Target, phloretin hydrolase from Candidatus Lokiarchaeota: MNKKKSNNETIDLIVEHELSRVSPEMIDWWWDHIDNSERYRLWHPKDHKSFEWEVSPESAKGHMGAIHRVVEIIEGRPTTLRIRWENPDSIPIKAEFNHKNAASVLNNKDNPISWILHEYQSIPNGTFLRSTFRLPAQVPNSFIEDLKKHNIEEIGYFTEFLPRLYEEER

Starting minibinder: MLEVDPDRGLIEVTVDAPDPDEARYLAALELAQHGLPRDLVDGSSLARERVSNPDGDPRPRYTLILRDPDA

This is the structural model for those sequences.
């Protein structure tokens, strides 16, 4: 028997958020203004450490295809990730809301190993946002729990800083 | 469960509840048990956890992120 069976199953981690006094337009603005380590750390002061462009939006001739290299704490350890902005219509996760930002985490051969979708819409007094992470099924539960906590915090922190920052800089 | 983040002046409250209204109610009770105002649940962020393959019949878990009034 010469054939090896490969495992390409995935699981989705889904976290849904209600964000008081944050508008979808503020979140749209935010994606365009994470361009250095200081901004990256506003989003998650404990876990986000550094940010730089590996492929800048100008080099990619637009936002899609830009790659940022970040360092963030994952399960207590500084970890370098390479994250590519993706066209939300071309990723494996089907979006259901009109406002969206999509990305993939890349391995060292520029192949996506996981997919990220943030999609959102207006609700009374704020925004409803759904984060979906499509992960390889074999990731340990501890990684899923860490990512869940990270996402709860980073999206929840929008209410802390984003309305003020948007007003001051838009 | 209730956690305090003094560096950011934030409080995180996690409860198991069937819907967001009950989650806010239970979070308000947890705040009161820690001597904090119940109305901190107003204007907070609220997150609901979903996983594509949950165990059994788990109740939804909600986490609220609230401003610490003493910060």
């Amino acid at each position: 028997m010469n054939k090896k069976k490969s495992n390409n199953e995935t699981i989705d981690l889904i976290v849904e958020h209600e964000l008081s006094r944050v508008s979808p337009e503020m979140i749209d603005w935010w994606w365009d203004h994470i361009d250095n380590s200081e901004r990256y750390r506003l989003w998650h002061p404990k876990d986000h450490k550094s940010f730089e462009w590996e492929v800048s939006p100008e080099s990619a001739k637009g936002h899609m295809g830009a790659i940022h290299r970040v360092v963030e704490i994952i399960e207590g350890r500084p970890t370098t990730l390479r994250i590519r902005w993706e066209n939300p219509d071309s990723i494996p996760i089907k979006a259901e809301f009109n406002h969206k930002n999509a990305a993939s985490v890349l391995n060292n051969k520029d192949n996506p190993i996981s997919w990220i979708l943030h999609e959102y819409q207006s609700i009374p007094n704020g925004t409803f946002l759904r984060s979906t992470f499509r992960l390889p099924a074999q990731v340990p539960n501890s990684f899923i729990e860490d990512l869940k906590k990270h996402n709860i915090e980073e999206i929840g922190y929008f209410t802390e800083f984003l309305p003020r920052l948007y007003e001051e800089e838009r | 469960m209730l956690e305090v983040d003094p560096d950011r002046g934030l409080i995180e409250v996690t409860v198991d509840a069937p819907d967001p209204d009950e989650a806010r109610y239970l979070a308000a009770l947890e705040l009161a048990q820690h001597g904090l105002p119940r109305d901190l649940v107003d204007g907070s962020s609220l997150a609901r956890e979903r996983v594509s393959n949950p165990d059994g019949d788990p109740r939804p878990r909600y986490t609220l992120i609230l401003r610490d009034p003493d910060a």

All structures and binding outcomes here were predicted by computation, with no measurements behind them.

## Design 1: R8H + L66M

With R8H + L66M, the modelled interface improved, making this the running best. In a binder loop, His8 kept Arg8's packing against target Pro45 and Lys46 but lost its contacts with Tyr157. Removing a positive charge beside Lys46 may have helped, although Met66, which just brushed target Glu160, could also have contributed.

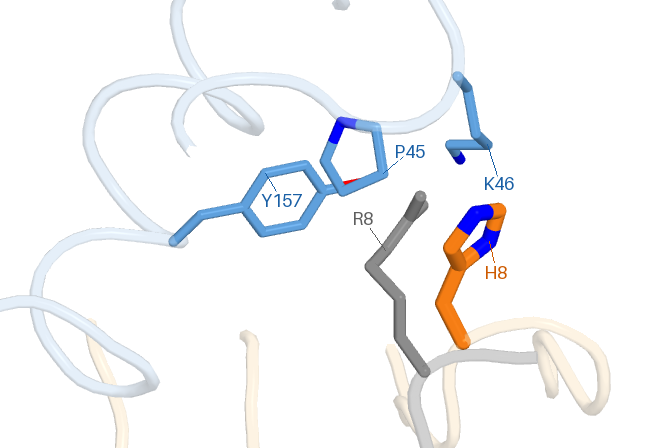
R8H near target Pro45, Lys46 and Tyr157, with the old side chain gray, the new one orange and target residues blue. Here and below, any dashes link polar atoms that lie close in one sampled model; the discussion ignores those that don't recur across predictions.

## Design 2: A47V + R50N + S52N

A47V + R50N + S52N had a strongly negative predicted effect, leaving no reliable binding position. Binder Ala47, in strand 3, had rested against target Ile152. Arg50 and Ser52 had formed backbone hydrogen bonds with target Ile14 and Asp12, and Arg50 a salt bridge with Glu16. Any of the mutations might have disturbed this strand pairing.

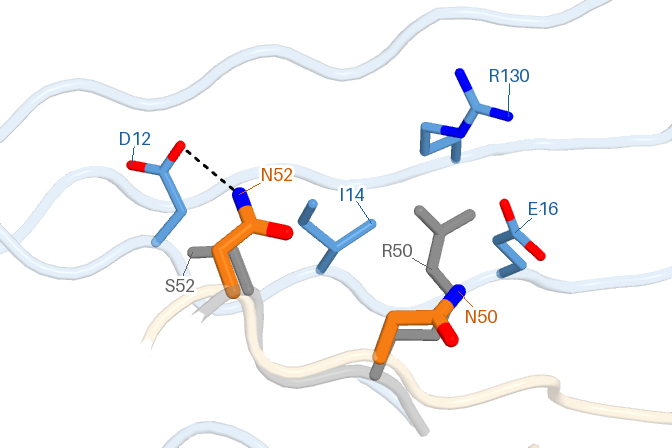
R50N and S52N beside target Asp12, Ile14, Glu16 and Arg130.

## Design 3: I65L + R67D

The modelled interface deteriorated with I65L + R67D, both in binder strand 4. Leu65 kept Ile65's contact with target Tyr157 but traded Ile152 and Glu153 for Gly156. Asp67 replaced a salt bridge to target Glu160 with a like charge, so both altered packing and repulsion were plausible costs.

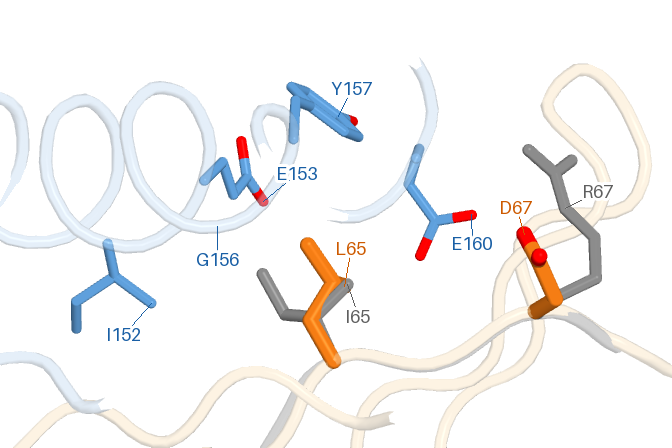
I65L and R67D with target Ile152, Glu153, Gly156, Tyr157 and Glu160.

## Design 4: S45N + E49N + N53G

For S45N + E49N + N53G, the predicted effect was sharply negative. Binder Ser45 had packed against target Gly156, whereas Asn45 hydrogen-bonded to Ser20, Gly156 and Thr159. Asn49 lost the salt bridge to target Lys148, and Gly53 grazed Ile11. Binder Ile65 also lost contact with target Glu153 and Tyr157, which may have outweighed the new hydrogen bonds.

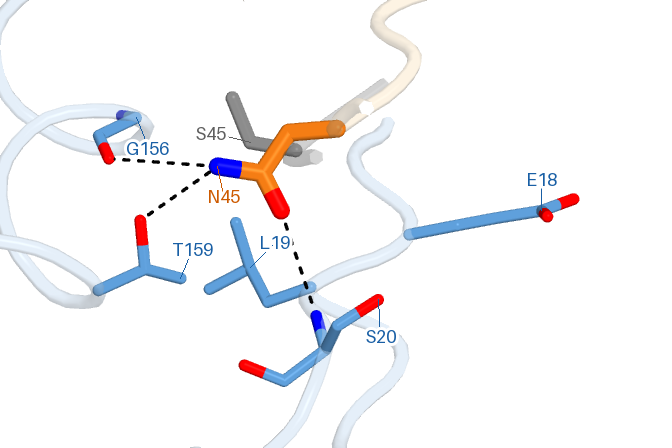
S45N among target Leu19, Ser20, Gly156 and Thr159.

## Design 5: I65S

I65S alone made the modelled interface deteriorate severely, and the binder could not be placed with confidence. Ile65 had packed against Ile152, Glu153 and Tyr157 on a target helix. A small, polar serine probably could not supply the hydrophobic bulk needed there.

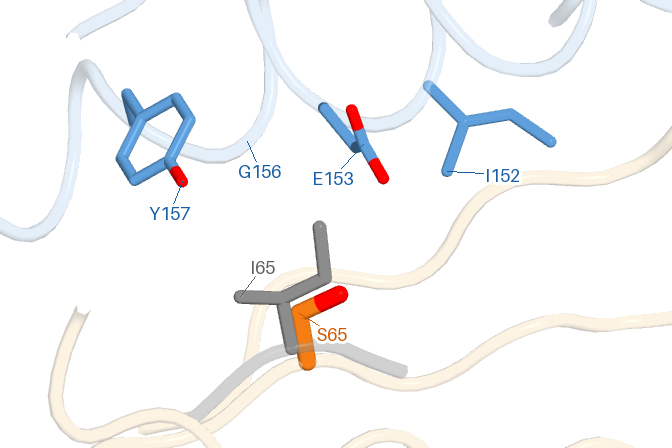
I65S facing target Ile152, Glu153, Gly156 and Tyr157.

## Design 6: R24P + R48I + E49L

The predicted effect of R24P + R48I + E49L was heavily negative, with no dependable arrangement of the complex. Binder Arg24, Arg48 and Glu49 had formed salt bridges with target Glu18, Glu16 and Lys148, respectively. All became uncharged, and proline may also have distorted binder helix 1.

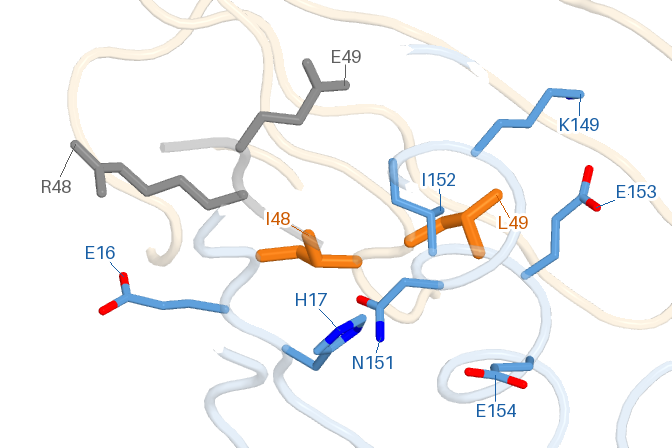
E49L and R48I laid onto the earlier design's pose, near target Glu16, His17 and Ile152.

## Design 7: E3W + H8W + N53W

E3W + H8W + N53W gave a negative predicted effect. Binder Trp8 extended His8's contacts to target His44, Glu153 and Tyr157, while Trp3 and Trp53 found no stable partner. Elsewhere, binder Leu10, Glu49 and Ile65 lost packing against target Glu160, Ile152 and Tyr157, respectively. The bulky ring at position 8 may have displaced useful contacts.

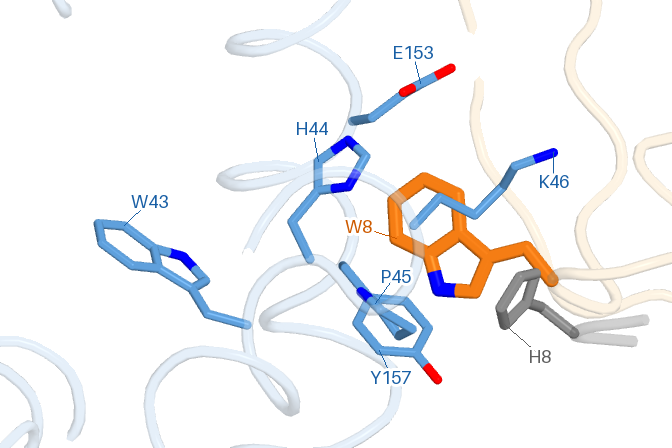
H8W beside target His44, Pro45, Lys46, Glu153 and Tyr157.

## Design 8: E49R + R50Q

E49R + R50Q left the modelled interface about as good as before, though the binder sat differently. Its Arg49 formed a salt bridge with target Glu145, whereas Glu49 had paired with Lys148. Gln50 bonded to the backbone of target Asp12 instead of Ile14, suggesting that the strand pairing had slipped. The running best was retained.

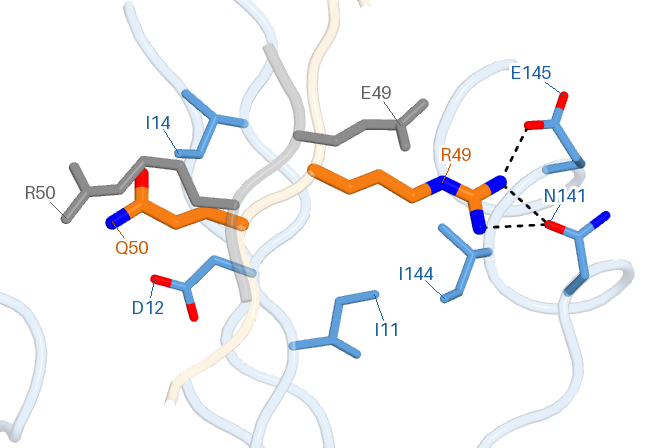
E49R and R50Q near target Ile11, Asp12, Asn141 and Glu145, with the old binder laid onto the new pose.

## Design 9: E49A

The modelled interface improved with E49A, which joined the running best. Binder Ala49 gave up the salt bridge to target Lys148 and the contact with Ile152, packing instead against Val15 and Lys148. Binder Arg48 also lost its salt bridge to target Glu16. A small methyl group may have let the strands settle together better than glutamate, or the asparagine and leucine tried earlier in combinations.

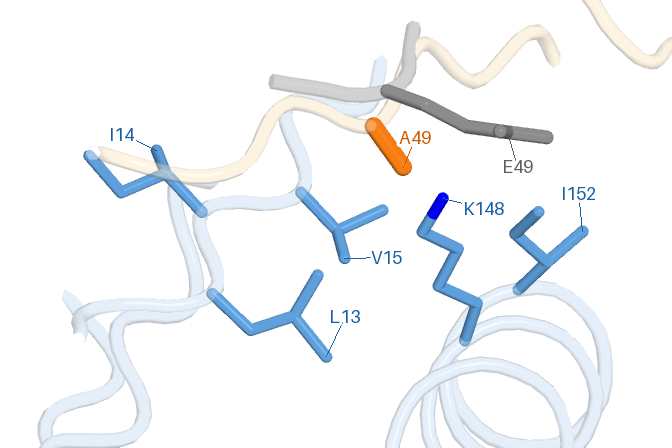
E49A near target Val15, Lys148 and Ile152.

## Design 10: D5P + E12D + A47E

D5P + E12D + A47E produced a large negative predicted effect, and no credible placement emerged. Proline removed the charge that had paired binder Asp5 with target Lys46, while Asp12 kept the negative charge that had lain near target Glu153. Glu47 may have been too large and polar for Ala47's place against target His17 and Ile152.

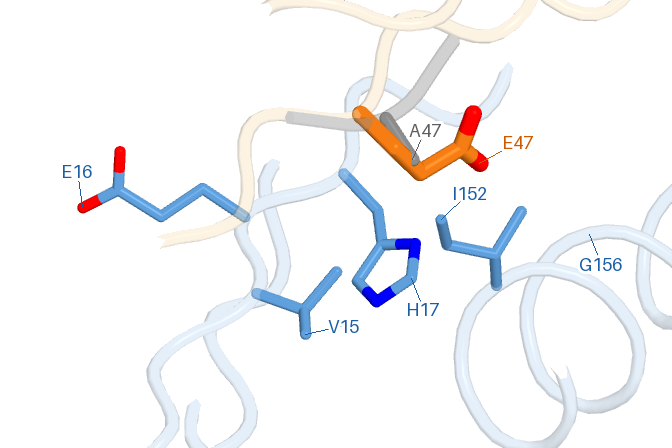
A47E among target Val15, His17, Ile152 and Gly156.

## Design 11: D42R + R50E + M66A

Under D42R + R50E + M66A, the modelled interface deteriorated markedly. Binder Arg42 kept the backbone hydrogen bond to target Ser20, and Ala66 still skimmed Glu160. Glu50 preserved backbone pairing with target Ile14 but lost the packing on it and the salt bridge to Glu16, making this charge reversal the likeliest cause.

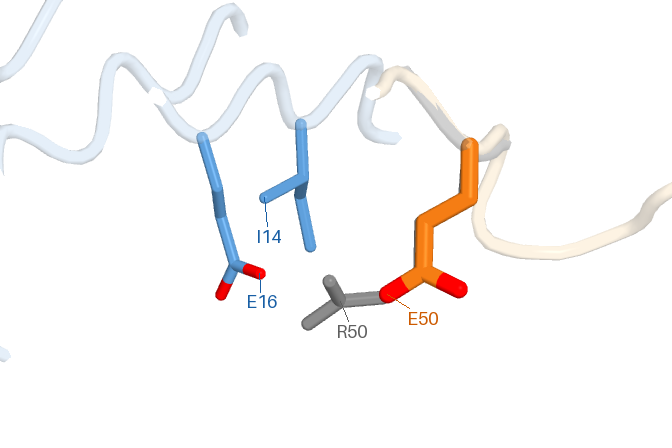
R50E beside target Ile14 and Glu16.

## Design 12: L10R + L29A + L36F

The predicted effect of L10R + L29A + L36F was positive, and all were carried forward. In binder strand 2, Arg10 kept Leu10's packing against target Tyr157 and Glu160 and added a salt bridge to Glu160, while binder Arg67 lost its own. Arginine's long stem and charged tip plausibly suited this patch. Ala29 and Phe36 made no steady target contact, but could have contributed through the fold.

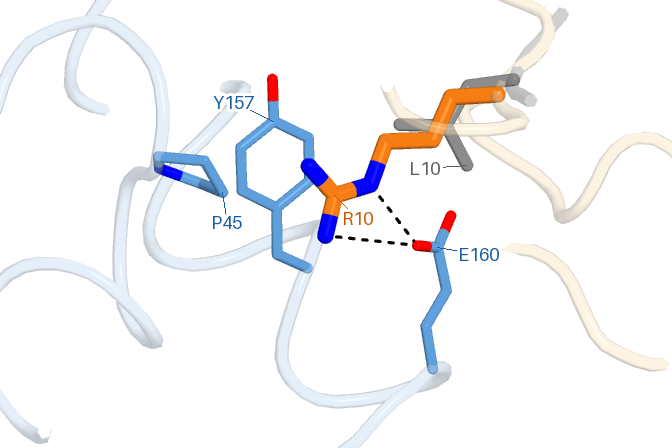
L10R near target Pro45, Tyr157 and Glu160.

## Design 13: A47V + R48E

With A47V + R48E, the modelled interface deteriorated greatly and the binder's position became uncertain. Its Ala47 had packed against target His17 and Ile152, and its Arg48 had paired with the backbone of Glu16. Valine may have crowded the former site, or the new glutamate may have repelled Glu16.

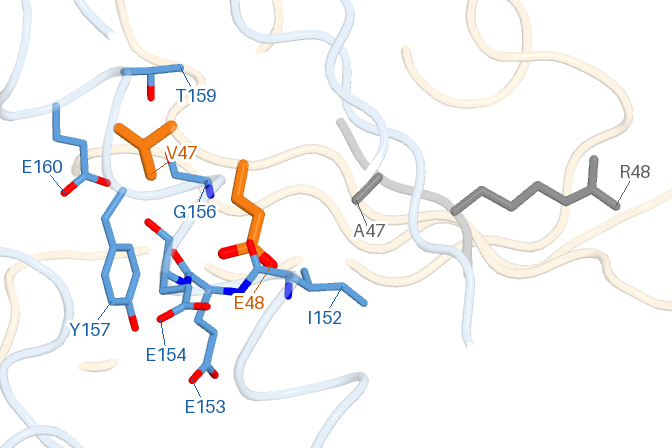
A47V and R48E laid onto the earlier design's pose, with target Ile152, Glu153, Gly156 and Tyr157.

## Design 14: Y25R + D42P

Y25R + D42P had an essentially neutral predicted effect and was not kept. Binder position 25 had no lasting target contact either way. Pro42, in binder helix 2, preserved Asp42's backbone hydrogen bond to target Ser20, suggesting that the acidic side chain was dispensable.

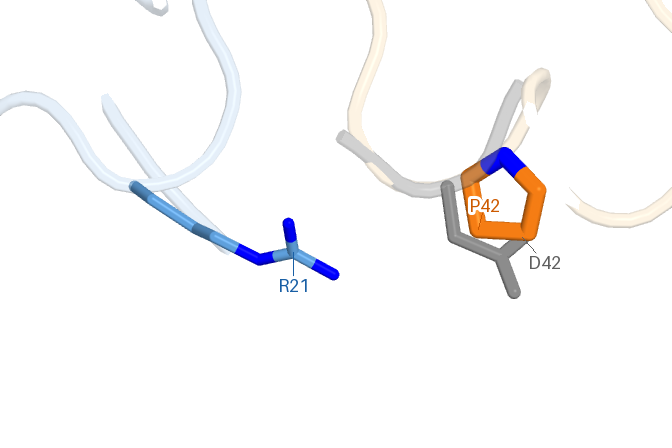
D42P near target Arg21.

## Design 15: D42N + S44V + S45Y

For D42N + S44V + S45Y, the predicted effect was strongly negative, with no trustworthy model of the bound state. The backbones of binder Asp42 and Ser44 had hydrogen-bonded to target Ser20, and Ser45 had lain against Gly156. Tyrosine may not have fitted that close approach, though the mutations were not separated.

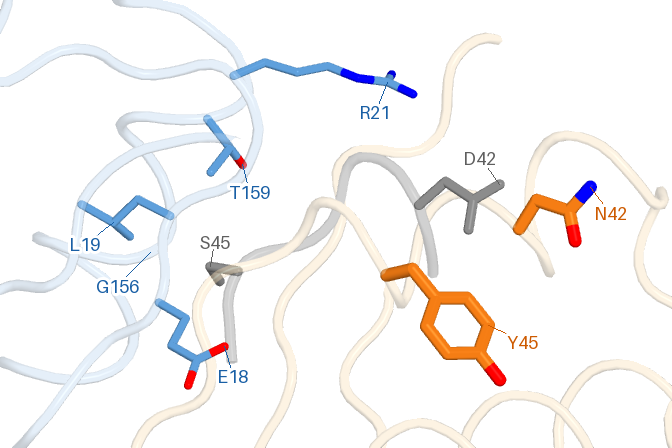
S45Y and D42N laid onto the earlier design's pose, near target Leu19, Arg21, Gly156 and Thr159.

## Design 16: D70N

D70N left the modelled interface practically unchanged, so the running best stood. Neither side chain at this position near the binder's C-terminus made steady contact with the target.

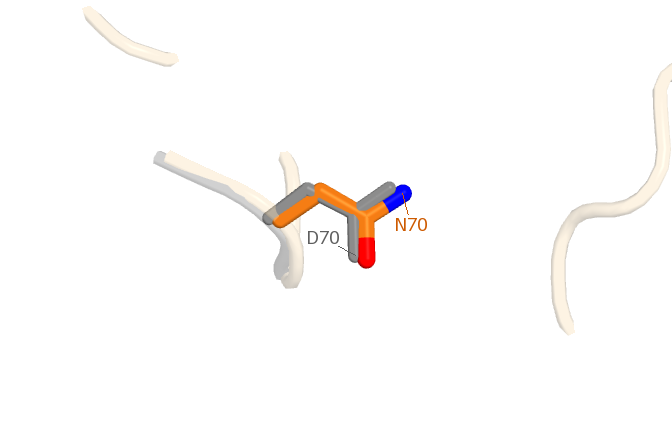
D70N, with no target residue close enough to be drawn.

## What the predictions favor

Design 12 was the best overall, combining R8H + L10R + L29A + L36F + E49A + L66M. Its interface was confidently modelled and predicted to be far better than the starting one.

Final sequence: MLEVDPDHGRIEVTVDAPDPDEARYLAAAELAQHGFPRDLVDGSSLARARVSNPDGDPRPRYTLIMRDPDA

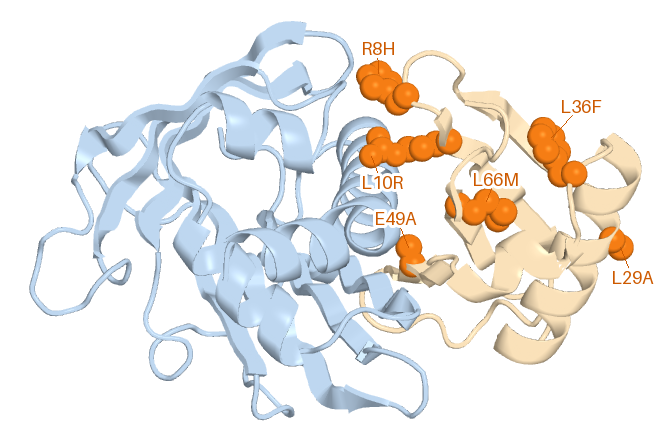
The final complex, with the target pale blue, the binder pale orange and side chains that differ from the start as orange spheres.

The predictions favor a binder that extends the target's sheet, pairing the backbone of binder positions 46, 48, 50 and 52 with target Glu18, Glu16, Ile14 and Asp12. Small side chains appear to suit the intervening positions: Ser45 against target Gly156, Ala47 against His17 and Ile152, and Ala49 against Val15 and Lys148. Isolated mutations support alanine over glutamate at 49, and hydrophobic Ile65 over serine against the target helix bearing Ile152 and Tyr157.

Around this core, the preferred design matches charges, with binder Arg10, Arg24 and Arg50 meeting target Glu160, Glu18 and Glu16, and binder Asp5 and Glu12 meeting target Lys46 and Lys149. Histidine at binder position 8 packs beside target Lys46 without arginine's like charge.

The clearest thing to avoid is a small polar residue at binder position 65. Combined mutations also argue, less directly, against larger side chains at 45 and 47, tryptophan at 8, and acidic residues at 48, 50 or 67, near the target's glutamates.